Target, a BFN domain-containing protein from Methanosarcinales: MANEEGVREVFVKGIFLVNMLGGTSPAVLLEDEDGLVIPIHIGQAEALSIDTVIRNETLPRPITHDLLVAILERMEVKIDSVFIDDKIDNIYYARLVLNDGGKHMEFDARPSDCIAIALRTGAHIMISEDLIISDAVSKDLLKGARSLSLY

Starting binder, a 64-residue miniprotein: RRNRRYSRENLITFLQINASQLFELLERIEESEDGEEREELIEEARELIASIRKVIDELAEQAQ

The binder's first helix lies across target strands bearing F16, V18, L29 and P39. Its second helix meets the target's L141 to R146 stretch. All structures and outcomes here come from computation, and no affinity has been measured. Each variant changes binder residues in the baseline, the best design so far.

Problem. Binder Y6 touches target V137, and F14 sits among target V37, P39, V137, L141 and L142. Would dropping Y6→F/F14→S from the panel mean missing a better predicted binder?

Solution. No, predicted binding falls sharply. F6 spreads over target A136, V137, S138 and L141, but S14 keeps only L142. A small polar side chain probably leaves this hydrophobic hollow unfilled.

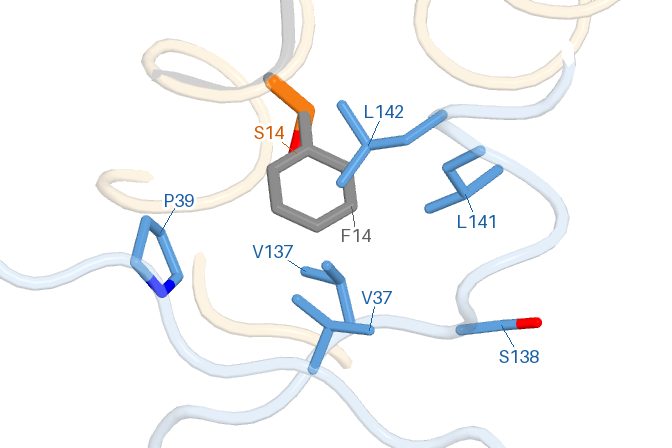
F14→S beside target V37, P39, V137, L141 and L142, with the old side chain gray, the new one orange and target residues blue. In every panel, a dashed line is a polar contact in that particular model; only those that persist from model to model count as bonds in the text.

Problem. Binder I17 rests against target F16, V18, L29 and L142, and L48 against G144 and A145. Is I17→L/L48→A bad news for predicted binding?

Solution. Yes, it suffers badly. The new leucine keeps isoleucine's partners, while A48 only grazes target G144. Either the altered branching at 17 or the lost bulk at 48 could be responsible.

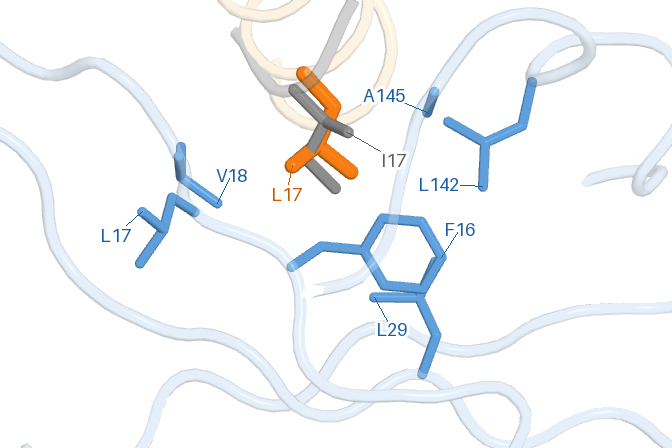
I17→L among target F16, V18, L29 and L142.

Problem. Binder E9 hydrogen-bonds to target N90, and E47 touches target K143 and G144. Say whether E9→R/E47→D hurts or helps predicted binding.

Solution. Neither, so the baseline stays. R9 touches target N90 without the hydrogen bond, and the shorter D47 keeps only K143. Tolerance of a charge reversal suggests that position 9 contributes little.

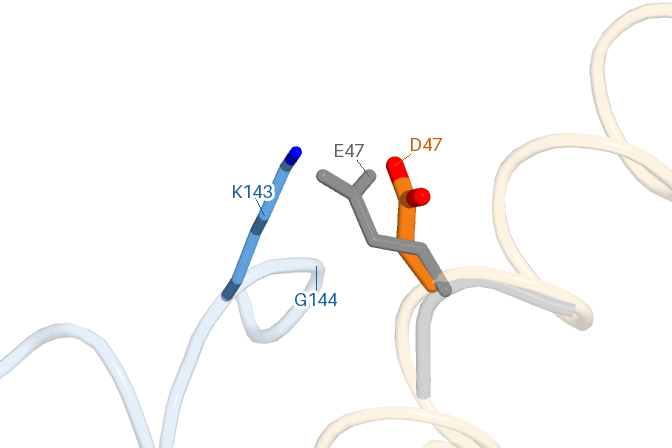
E47→D near target K143 and G144.

Problem. Binder V55 leans on target L141, and E9 bonds to target N90. With E9→D/V55→I, does the modelled binder become less sticky?

Solution. No, it is about equally sticky, and the baseline stands. D9 scarcely reaches target N90, again suggesting a dispensable bond. I55 still meets target L141, its extra carbon bringing no evident benefit.

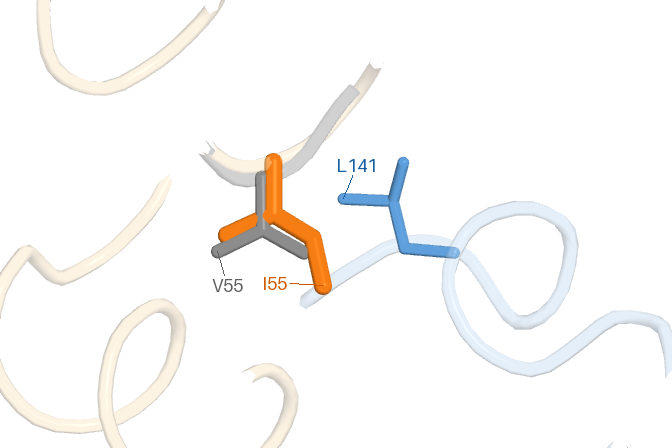
V55→I beside target L141.

Problem. Binder T13 contacts target V18 and P39, and K54 lies along target L141. If T13→R/K54→R were made, would the predicted grip loosen?

Solution. No, it stays much the same, and neither replacement is kept. R13 trades target V18 for a hydrogen bond to H41, while R54 adds one to the target's D140 backbone. Such bonds may only repay the cost of displacing water.

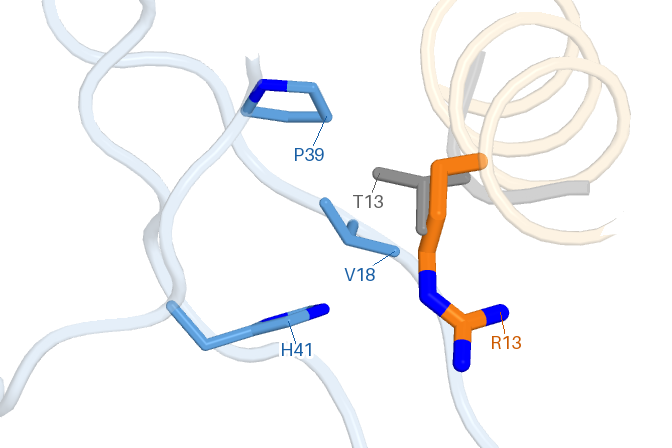
T13→R near target V18, P39 and H41.

Problem. Binder F14 fills the hollow between target P39 and L142, and L48 covers target G144 and A145. Would discarding F14→I/L48→N forfeit a better predicted binder?

Solution. No, it is predicted to bind about the same, leaving the baseline in place. I14 gives up target V37 and P39 but holds V137, L141 and L142, and N48 retains G144. Hydrophobic bulk without a ring apparently suffices at 14. The tolerance at 48 also shifts suspicion toward I17→L in the earlier pair.

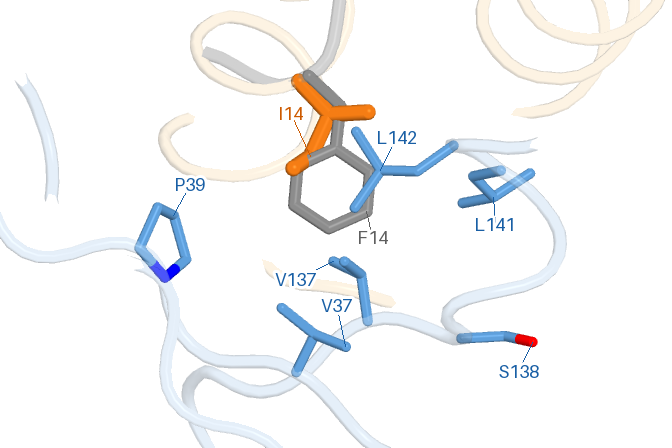
F14→I amid target V37, P39, V137, L141 and L142.

Problem. Binder N18 hydrogen-bonds to the target's L141 backbone, next to F14 in its hollow. Does F14→H/N18→H spell trouble for predicted binding?

Solution. Yes, it drops steeply. H14 touches target L29, P39, V137 and L142 but loses V37 and L141. H18 forfeits the backbone bond and merely brushes target L142 and A145. Burying a polar ring and losing that bond are both plausible costs.

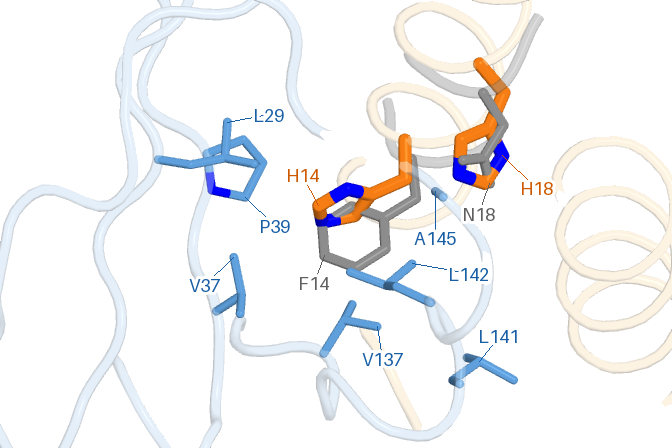
F14→H/N18→H with target L29, P39, V137, L141 and L142.

Problem. Binder F23 grazes target N19, and S51 hydrogen-bonds to the target's K143 backbone. Does F23→V/S51→E help or hurt in the prediction?

Solution. It hurts. V23 remains marginal, while E51 touches target K143 without the backbone bond, and binder L48 slips off target G144. Glutamate may be too long here, though valine, a poorer helix former, could contribute.

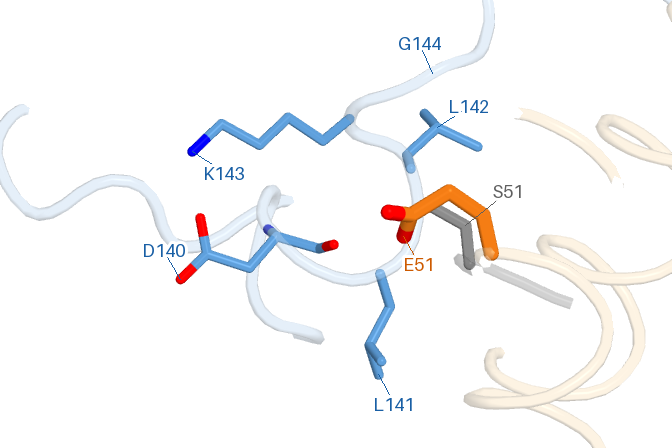
S51→E along target D140 to G144.

Problem. Binder I17 nestles among target F16, V18, L29 and L142, and N18 bonds to the L141 backbone. Is the I17→M/N18→H variant expected to be less sticky?

Solution. Yes, far less. M17 keeps only target F16 and L29, and H18 touches L142 but makes no backbone bond. Both variants with H18 fare badly, as do both that replace I17, although neither change is tested alone.

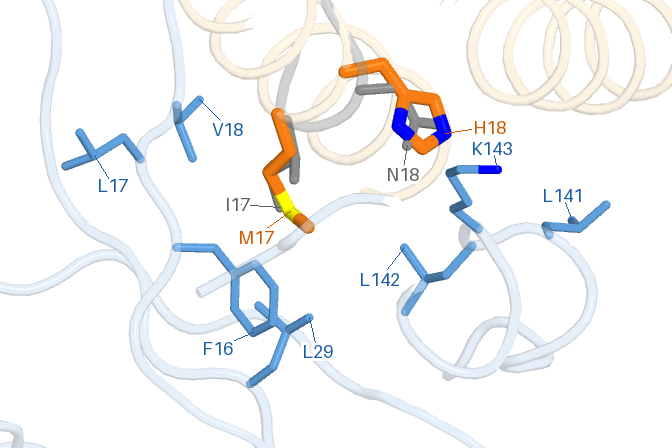
I17→M/N18→H near target F16, V18, L29, L141 and L142.

Problem. Binder Q16 touches target V18 and N19, and S51 bonds to the target's K143 backbone. Would Q16→G/S51→N lose grip in the model?

Solution. No, the predicted grip tightens, and this becomes the baseline. G16 makes a backbone-to-backbone hydrogen bond with target N19, perhaps because losing the side chain permits a closer approach. N51 preserves the K143 bond and adds contact with target L141 and L142. Either replacement, or both, may explain the gain.

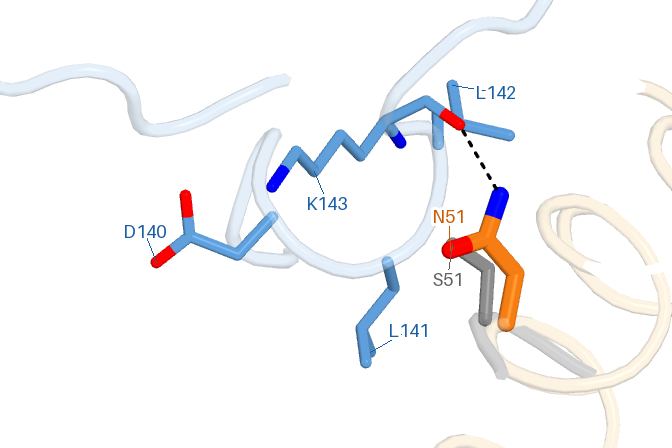
S51→N beside target L141, L142 and K143.

Problem. Binder Y6 now touches target V137, S138 and L141, while N51 holds the K143 backbone. Would leaving out Y6→T/N51→W overlook a better predicted binder?

Solution. No, predicted binding declines greatly. T6 shifts to target K87 and D135, and W51 lies against D140, L141 and K143 without the hydrogen bond. Binder N18 and Q21 also lose their bonds to the target backbone, suggesting that the bulky indole or the displaced loop unsettles the wider interface.

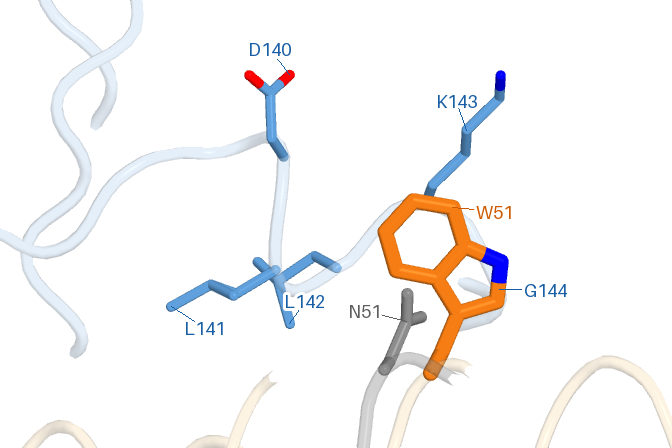
N51→W against target D140, L141 and K143.

Problem. In this baseline, binder R4 hydrogen-bonds to the target's I133 backbone. Binder N10 touches target P39 and bonds to the D135 backbone. Is R4→H/N10→H bad news for computed binding?

Solution. Yes, very bad. H4 makes no lasting contact, whereas H10 keeps asparagine's interactions and adds a hydrogen bond to target Y92. Losing arginine's long reach is the visible cost, but histidine might also crowd position 10.

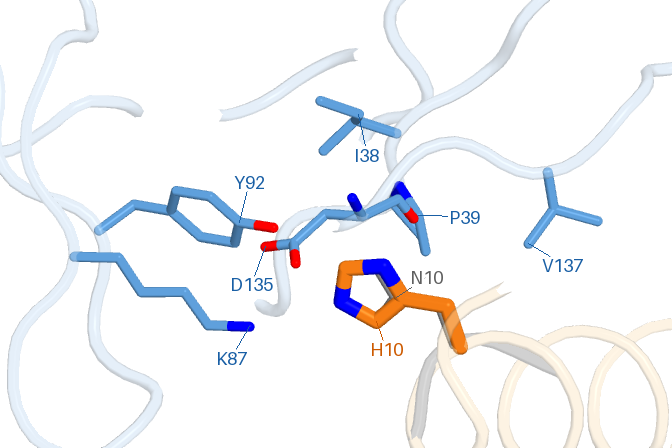
N10→H near target P39, Y92 and D135.

Problem. Binder Q21 touches target A145 and bonds to the R146 backbone, while N51 bonds to the K143 backbone. Say whether Q21→L/N51→D helps or hurts predicted binding.

Solution. It hurts. L21 touches target A145 and L148, but its side chain cannot hydrogen-bond. D51 bonds to the target's K143 and G144 backbone, yet binder N18 loses its bond to L141. The lost bonds, or a partly buried charge, probably outweigh the new contacts.

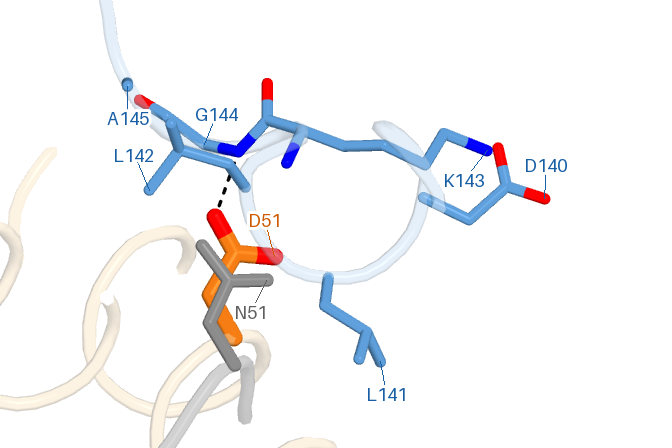
N51→D along target L141 to G144.

Problem. Binder N10 contacts target P39 and the D135 backbone, one helical turn from F14 in its hollow. Does N10→S/F14→H make the modelled binder less sticky?

Solution. Yes, much less. S10 keeps the backbone bond but leaves target P39, and H14 again misses V37 and L141. Every variant with a polar residue at 14 has fallen sharply while the isoleucine variant held, which points to a need for hydrophobicity.

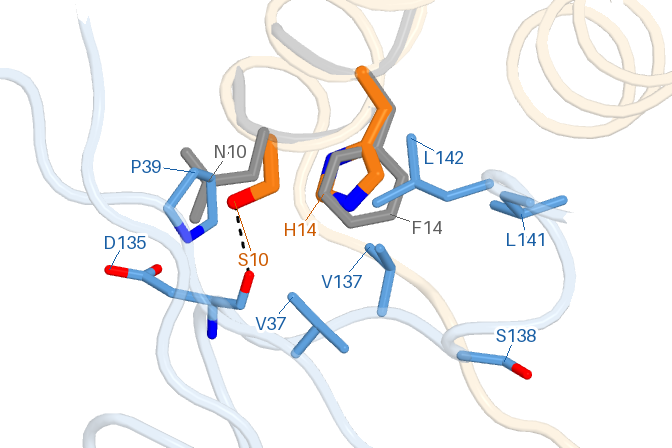
N10→S/F14→H with target P39, D135, V137 and L142.

Problem. Binder S20 only skims target L17 and N19, and E58 has no stable contact. With S20→F/E58→S, would the predicted grip loosen?

Solution. No, it tightens, and both replacements enter the baseline. F20 settles against target L17 and T24, while S58 stays clear of the target. The ring probably helps by covering nonpolar surface, though an effect of removing the charge at 58 cannot be excluded.

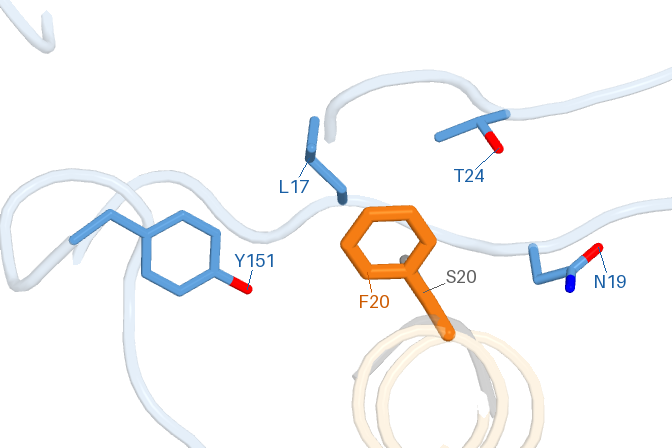
S20→F near target L17, N19, T24 and Y151.

Problem. Binder F20 rests on target L17 and T24, and L48 on target A145. Would dropping F20→Y/L48→E mean missing a better predicted binder?

Solution. No, predicted binding is far weaker. Y20 keeps both partners and adds target N19, while E48 only brushes K143, G144 and A145. Since neutral asparagine was tolerated at 48, the charge may be the trouble, but the contacts do not rule out tyrosine's hydroxyl.

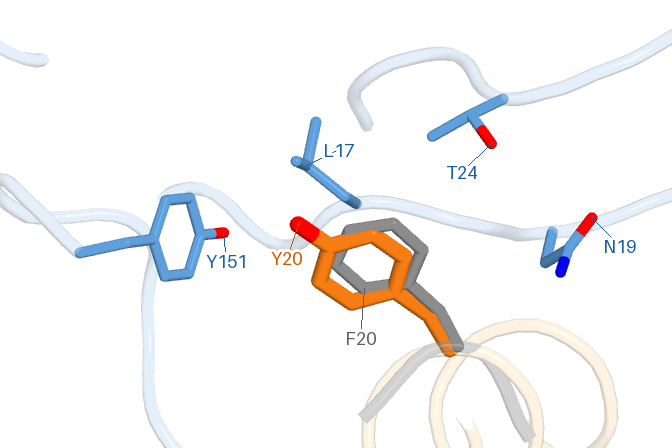
F20→Y near target L17, N19, T24 and Y151.

The best design carries Q16→G/S20→F/S51→N/E58→S. It has a confidently modelled interface and is predicted to bind far better than the start.

Final binder: RRNRRYSRENLITFLGINAFQLFELLERIEESEDGEEREELIEEARELIANIRKVIDSLAEQAQ

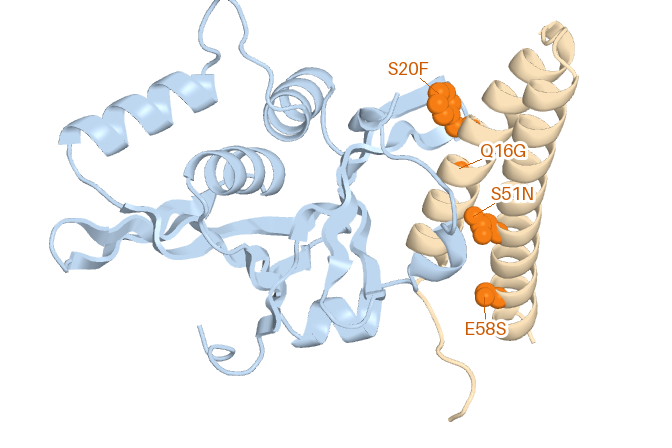
The final complex, with the target pale blue, the binder pale orange and side chains that differ from the start as orange spheres.

Because replacements came in pairs, each positional preference is an inference. The predictions favor a hydrophobic center on the binder's first helix: phenylalanine or isoleucine at 14 against target V137, L141 and L142, isoleucine at 17 against F16, V18 and L29, and phenylalanine at 20 over L17 and T24.

Around that center, they favor hydrogen bonds to the target's exposed backbone: binder R4 to I132 and I133, N10 to D135, G16 to N19, N18 to L141, Q21 to R146 and N51 to K143. Binder positions 9, 13, 47, 54 and 55 tolerate the changes tried.

They disfavor polar residues at binder position 14, leucine or methionine at 17, histidine at 18, and acidic or very bulky side chains at 51. Shrinking Y6, replacing R4, N10 or Q21, and introducing Y20 or E48 also accompany weaker predicted binding.